# A nanobody against the phosphocarrier protein HPr

The nanobody covers a largely helical surface of bacterial HPr, bordered by a strand near the N-terminus. Alanines and other nonpolar residues lie there among charged side chains.

Target sequence: MTERTVTVTNQAGIHTRPASIIVRTASNFEAEIIIQRGAYEINGKSVIGVMTLAAEQGVELTLRADGPDESEALAALADLFARGFGETAPDESSANDDS

Starting nanobody: DVQLVESGGGLVQPGGSLRLSCAASGDLSSDTSMGWYRQAPGKQRELVATITSSGYRMYADSVKGRFTISRDNAKNTVYLQMNSLRPEDTAVYYCNALDFPSTTTVREYWGQGTLVTVSS

Modelled complex:
Amino acid sequence: MTERTVTVTNQAGIHTRPASIIVRTASNFEAEIIIQRGAYEINGKSVIGVMTLAAEQGVELTLRADGPDESEALAALADLFARGFGETAPDESSANDDS
Amino acid sequence: DVQLVESGGGLVQPGGSLRLSCAASGDLSSDTSMGWYRQAPGKQRELVATITSSGYRMYADSVKGRFTISRDNAKNTVYLQMNSLRPEDTAVYYCNALDFPSTTTVREYWGQGTLVTVSS
Repeated sequence: MTERTVTVTNQAGIHTRPASIIVRTASNFEAEIIIQRGAYEINGKSVIGVMTLAAEQGVELTLRADGPDESEALAALADLFARGFGETAPDESSANDDS
Repeated sequence: DVQLVESGGGLVQPGGSLRLSCAASGDLSSDTSMGWYRQAPGKQRELVATITSSGYRMYADSVKGRFTISRDNAKNTVYLQMNSLRPEDTAVYYCNALDFPSTTTVREYWGQGTLVTVSS
């Protein structure tokens, strides 16, 4: 079993589109995927579960994976979170979009 | 210190193909995700494709089936094979790398971009 801490970086948070992307990605792996917010745990392969996290921008989550491909699953999911599910548009230099 | 250097951009006719390359130098960890973004004039930069160190790939819906991302981990190089190019694929393409040196740290690196023009 492996875990990673991720932060919700996209401004809109975990609404329907990010939830679907999380579930599709997690579902490509054999490992069990649990997403934890504090004491609250959900199945990372369940859209309903992921939506109930109600995770806004800045929220920290713990991803846990247990299975033969657990490391690959966490790497793929951590990448999604770090990239803001494609909803963050980086600027050409070091500046961010709202500063 | 990590540098990303893109190559392979240029002018191509609709329906043509191009292969972009991005070589990373410096101290990347064994846990990196590399990918390509693009930005057309007057538009926001958008994610095109990503590939993790283990080879998991994701694509934007607009390029799925036409573009293929791959990587050579020994060379720290990522490639984007772009087939069936359309005028709407015209953009500056940027290489991107996310490096995960620990379970709580991410570092982001950008290339300077390579221009792809699809025009008859």

Residues are numbered sequentially along each chain, not by an antibody scheme. All structures and outcomes here come from computation, and none has been measured.

At the start, the binder's CDR2 lies against the target's helices, while CDR1 and CDR3 reach target R4 on the strand. Binder residues S33, Y37 and N96 form hydrogen bonds with target R83. Each candidate is made from the best design so far and compared with it.

## CDR2 and the helical face

What does Y56F, in the binder's CDR2, do? It is predicted to be tolerated, with no gain, so Y56 stays. Either ring rests against target T25, N28, F29 and A76, but phenylalanine loses the hydrogen bond to N28. This suggests that the tyrosine hydroxyl adds little.

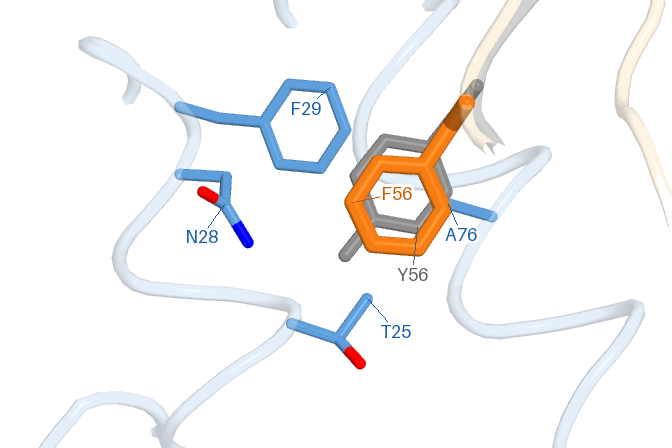
Y56F beside target T25, N28, F29 and A76, with the old side chain gray, the new one orange and the target's residues blue. Here and below, any dashes link polar atoms that lie close in one sampled model; only those that persist from model to model count as bonds in the text.

How does S54G, in the same loop, fare? Predicted binding is about the same, and the substitution is not kept. Serine touches target E72, whereas glycine has no lasting contact with the target, so the small serine side chain appears dispensable.

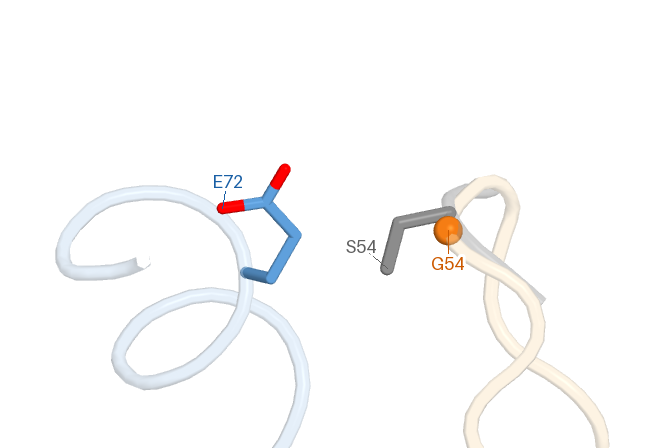
S54G beside target E72.

What happens when T52N in CDR2 is paired with T103W in CDR3? The candidate is a far poorer predicted binder and is dropped. Beforehand, T52 grazes target A75 and A76, and T103 leans on target R4. Afterward, the binder cannot be placed reliably, so there are no new contacts to show which substitution is responsible.

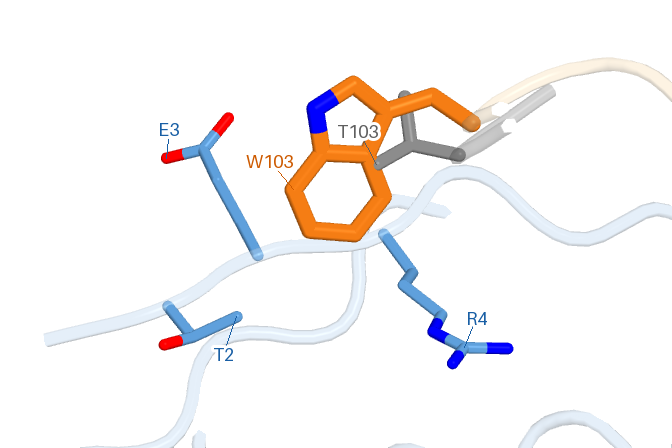
T103W overlaid on the earlier design's pose, with target T2, E3 and R4.

## Around target R83

Does M34D, in CDR1, change the prediction? It is expected to make little difference, and M34 remains. Methionine and aspartate alike only brush target R83. An acid can pair with arginine, but this position seems too peripheral to make use of the charge.

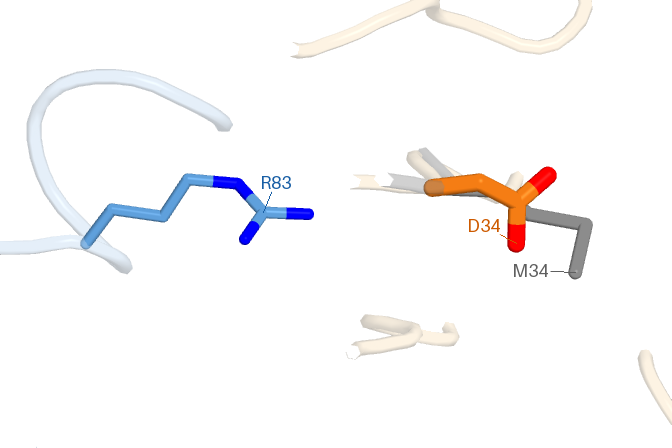
M34D beside target R83.

And N96E, in CDR3? This is predicted to weaken binding greatly and is discarded. N96 hydrogen-bonds to target R83, while the glutamate candidate has no dependable binding pose. Despite its complementary charge, the longer side chain may not fit among the other binder residues surrounding that arginine.

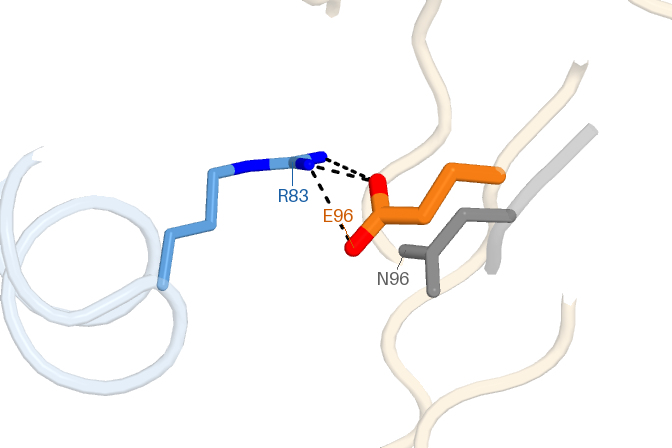
N96E beside target R83.

What comes of combining T50N and Y56L in CDR2? The result is a large predicted loss, and neither is kept. T50 lies against target R83, and Y56 covers the target patch around F29. With both replaced, the modelled complex becomes uncertain. Losing the threonine methyl group or the aromatic ring could each spoil packing, but their effects cannot be separated.

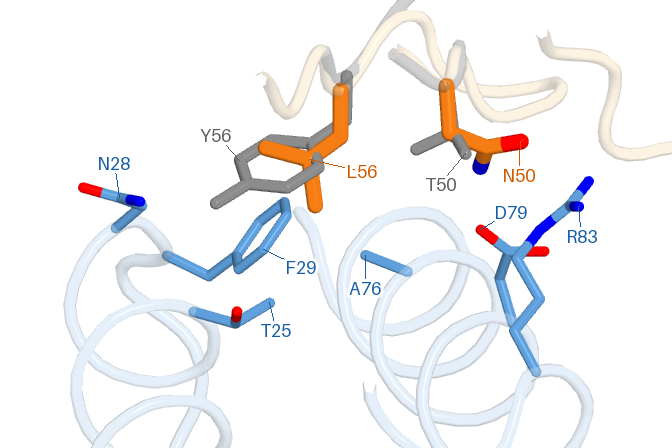
Y56L and T50N overlaid on the earlier design's pose, with target T25, N28, F29, A76, D79 and R83.

## Along the helix from target S71 to A82

What is the effect of S54F in CDR2? It is predicted to strengthen binding greatly, and this candidate becomes the best design so far. Where serine meets only target E72, phenylalanine spreads over S71, E72 and A75, plausibly laying its flat face along the helix.

Contacts also change farther away. Binder S102, T103 and T105 gain backbone hydrogen bonds to target R4, while binder D31 loses its salt bridge to that residue. Some of the benefit may therefore come from how CDR3 settles.

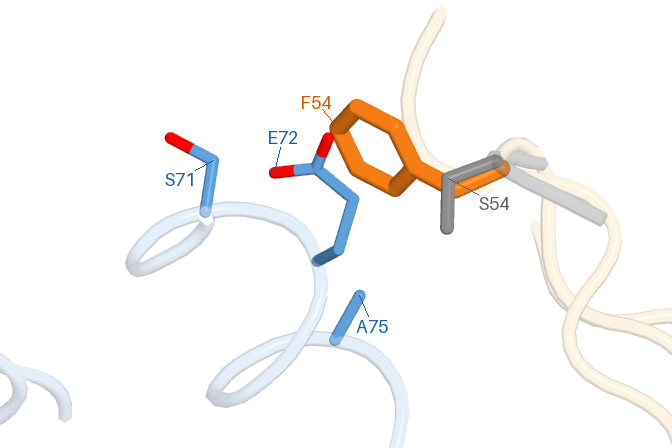
S54F beside target S71, E72 and A75.

How do T50K in CDR2 and F100W in CDR3 fare together? They are expected to hurt badly and are set aside. In the best design so far, T50 contacts target R83, and F100 nestles against target R4, A78 and A82. The candidate yields no trustworthy pose. Lysine might repel R83, or tryptophan might be too bulky, but neither is tested alone.

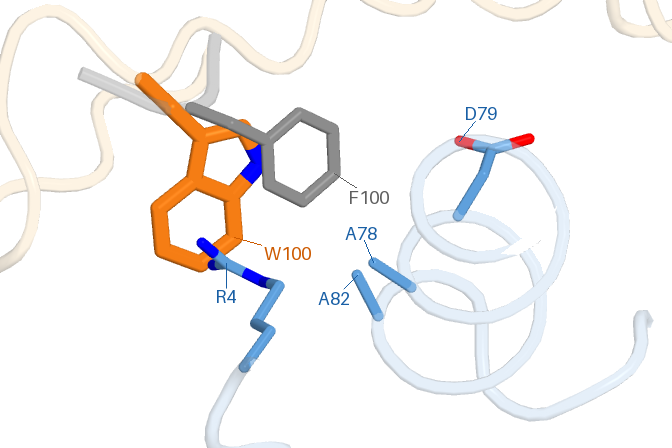
F100W overlaid on the earlier design's pose, with target R4, A78, D79 and A82.

What about P101I in CDR3? It is predicted to be neutral, so P101 stays. Neither residue holds a steady contact with the target, yet the pose shifts. Binder D31 regains its salt bridge with target R4, binder F100 trades target R4 for D79, and binder S102 and T103 lose their backbone hydrogen bonds to R4. These changes may roughly cancel.

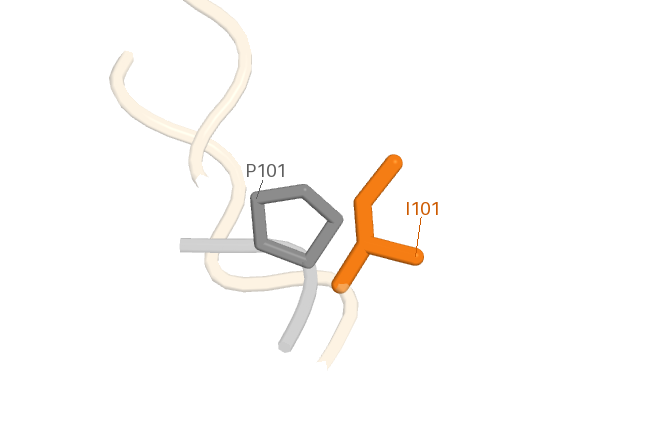
P101I, with no target residue near enough to draw.

What does F54I do in CDR2? A large predicted loss follows, and F54 is retained. The ring's contacts with target S71, E72 and A75 give way to a complex that cannot be modelled with confidence. Hydrophobicity alone seems insufficient here. Isoleucine branches next to the backbone and may fit poorly where serine, glycine and phenylalanine are all accommodated.

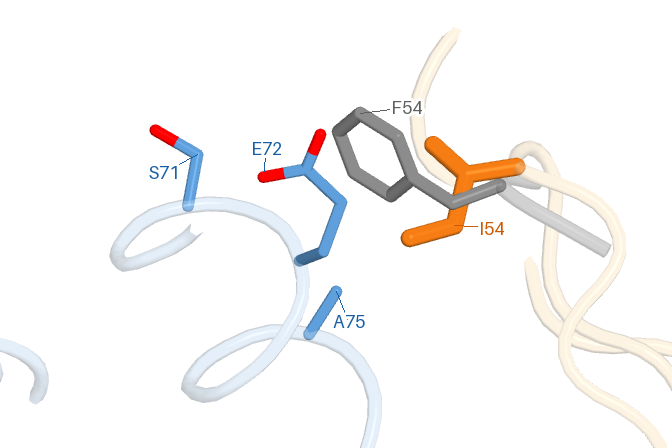
F54I beside target S71, E72 and A75.

## The N-terminal strand and its neighboring helix

How does CDR3 respond to S102G with T103R? The pair is predicted to be advantageous, and both are carried forward. Both positions keep their backbone hydrogen bonds to target R4, and position 103 keeps its backbone pairing with target T5. R103 adds a salt bridge with target E3, and binder T104 now rests on T5.

A positive side chain may suit this acidic neighbor, and glycine may ease the loop's turn. Because the substitutions arrive together, neither can be given the credit.

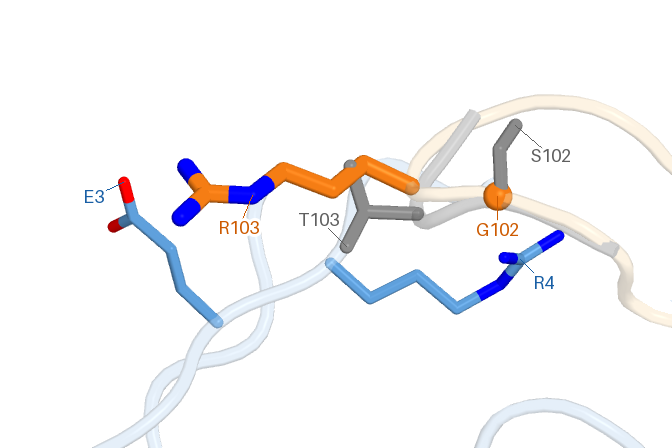
T103R and S102G beside target E3 and R4.

What follows from T52M with F54V in CDR2? They are predicted to be severely damaging and are dropped. T52 had been skimming target A75 and A76, with F54 covering target S71, E72 and A75, and now no reliable pose emerges. Valine branches as isoleucine does and may share its difficulty, although methionine could also crowd the alanines.

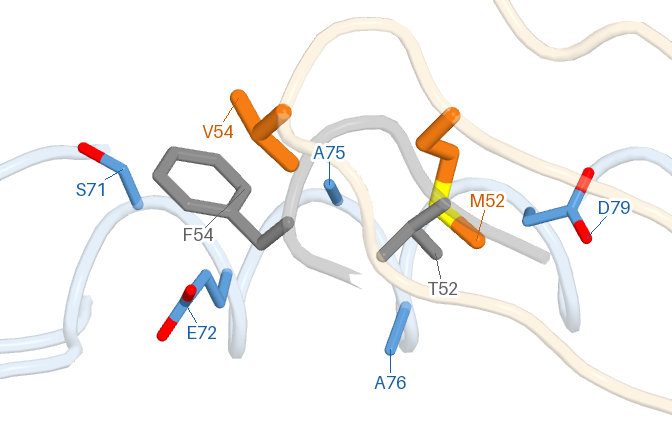
F54V and T52M beside target S71, E72, A75, A76 and D79.

How does F100L in CDR3 compare? It makes a much poorer predicted binder, so F100 stays. Leucine still touches target R4 and A78 and adds a backbone hydrogen bond to R4, but it no longer reaches A82. Binder R103 also loses its backbone bond to R4, and binder T104 comes away from target T5. The larger ring probably braces the loop between helix and strand.

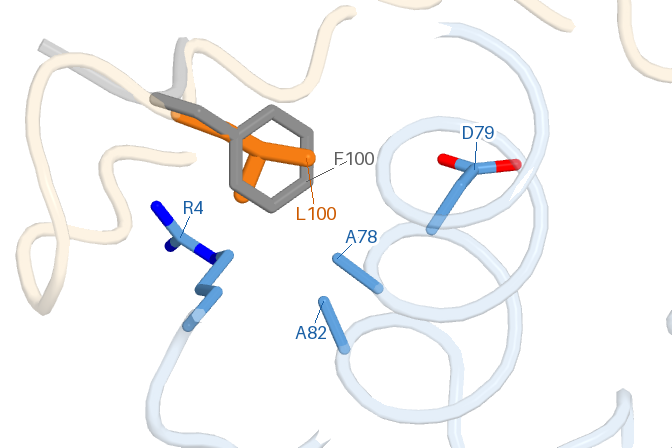
F100L beside target R4, A78, D79 and A82.

What does T52S do in CDR2? It is expected to hurt greatly and is not kept. Threonine's faint contact with target A75 and A76 disappears, while binder F100 gains a contact with target D79. These small changes do not explain so large a loss. The missing methyl group might help shape the loop, but that is conjecture.

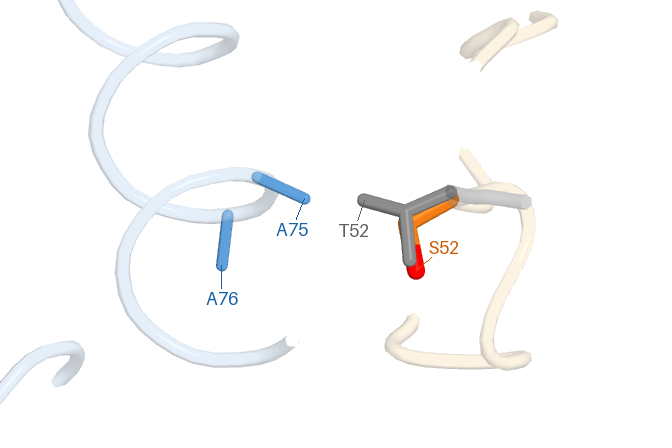
T52S beside target A75 and A76.

## CDR3, from the target's C-terminal loop to its strand

What is the outcome of E108S in CDR3? It brings a predicted gain and joins the best design so far. Glutamate has no persistent target contact, whereas serine hydrogen-bonds to the backbone of target D91. The pose shifts, and binder R103 gives up its backbone bond to target R4. A small, neutral side chain probably approaches this acidic stretch of the target more easily than another acid can.

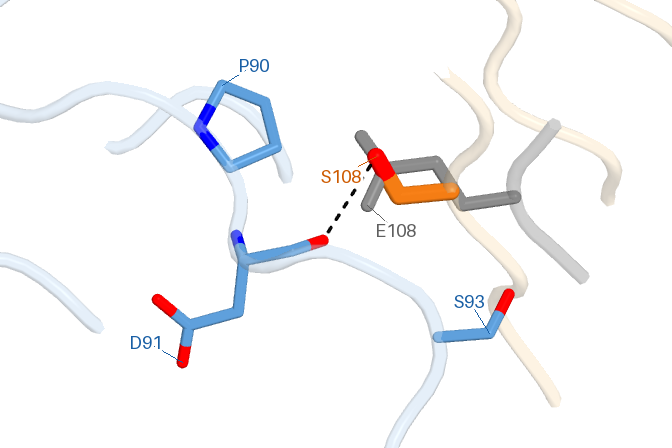
E108S beside target P90, D91 and S93.

How does N96L in CDR3 turn out? It is predicted to weaken binding, and N96 remains. Leucine touches target P90 but cannot replace asparagine's hydrogen bond to target R83. That arginine also loses its hydrogen bond with binder Y37 and its backbone bond with binder S33. New contacts from binder T50 to target D79, and from binder T52 to target A75, apparently fail to compensate for the disrupted network.

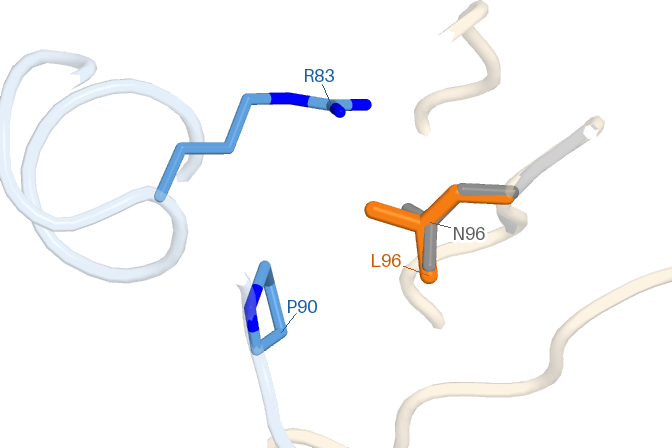
N96L beside target R83 and P90.

What do R107G and S108Y do together in CDR3? The candidate is a far poorer predicted binder and is discarded. Position 107 has no stable target contact before or after. Tyrosine at 108 rests on target P90 in place of serine's bond to target D91, and binder R103 recovers its backbone bond to target R4. The cost could lie in the lost serine bond, the added bulk or a loop loosened by glycine.

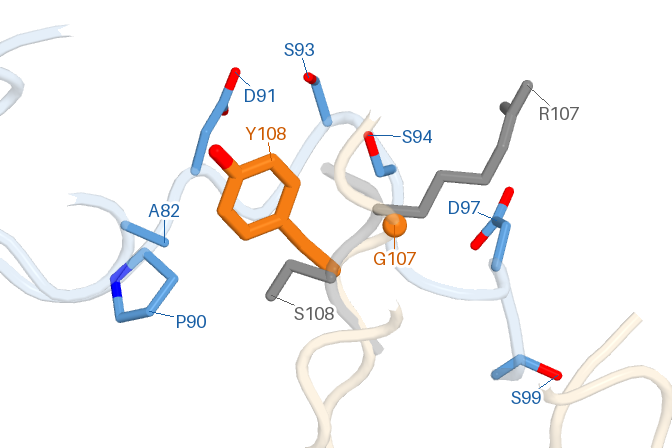
S108Y and R107G beside target residues including A82, P90, D91 and S93.

What is the effect of R103K in CDR3? It is predicted to be tolerated without benefit, so R103 stays. Lysine preserves the backbone pairing with target T5 but loses the salt bridge with target E3. That bridge thus appears unnecessary, though positive charge in this area may still be useful.

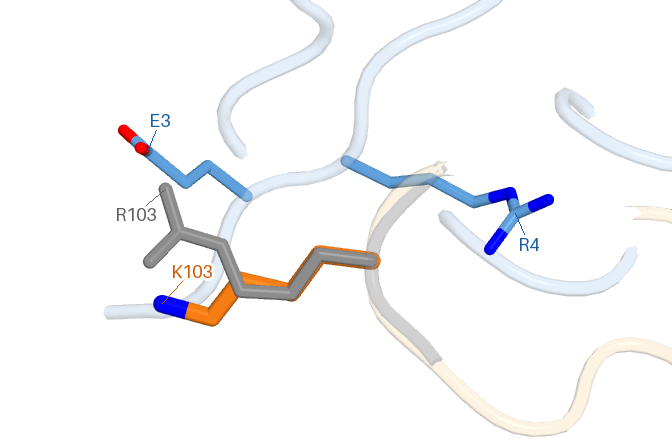
R103K beside target E3 and R4.

## The whole interface

The best design overall carries S54F, S102G, T103R and E108S. It is a far better predicted binder than the starting nanobody, and its interface is modelled with confidence.

Final nanobody: DVQLVESGGGLVQPGGSLRLSCAASGDLSSDTSMGWYRQAPGKQRELVATITSFGYRMYADSVKGRFTISRDNAKNTVYLQMNSLRPEDTAVYYCNALDFPGRTTVRSYWGQGTLVTVSS

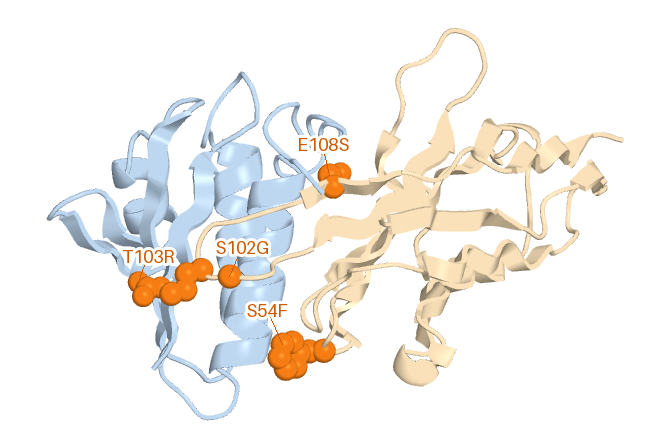
The final complex, with the target pale blue, the binder pale orange and the side chains that differ from the start as orange spheres.

On the target's helices, the predictions favor aromatic rings from the binder: F54 over target S71, E72 and A75, F100 spanning target R4, A78 and A82, and tyrosine or phenylalanine at 56 against the patch around target F29. Around target R83, they favor neutral hydrogen-bonding partners, namely binder S33, Y37 and N96. They also favor threonine at binder position 52, despite its slight contact.

At the edges, the favored design runs binder residues 102 to 105 along the target's strand, largely through backbone hydrogen bonds, with glycine at 102 and either arginine or lysine at 103. A small, polar serine at 108 meets the target's acidic C-terminal loop.

The predictions argue against swapping the binder's rings for isoleucine at 54 or leucine at 100, trimming T52 to serine, or replacing N96 with glutamate or leucine. At these positions, shape and hydrogen-bond geometry appear to count for more than hydrophobicity or opposite charge alone.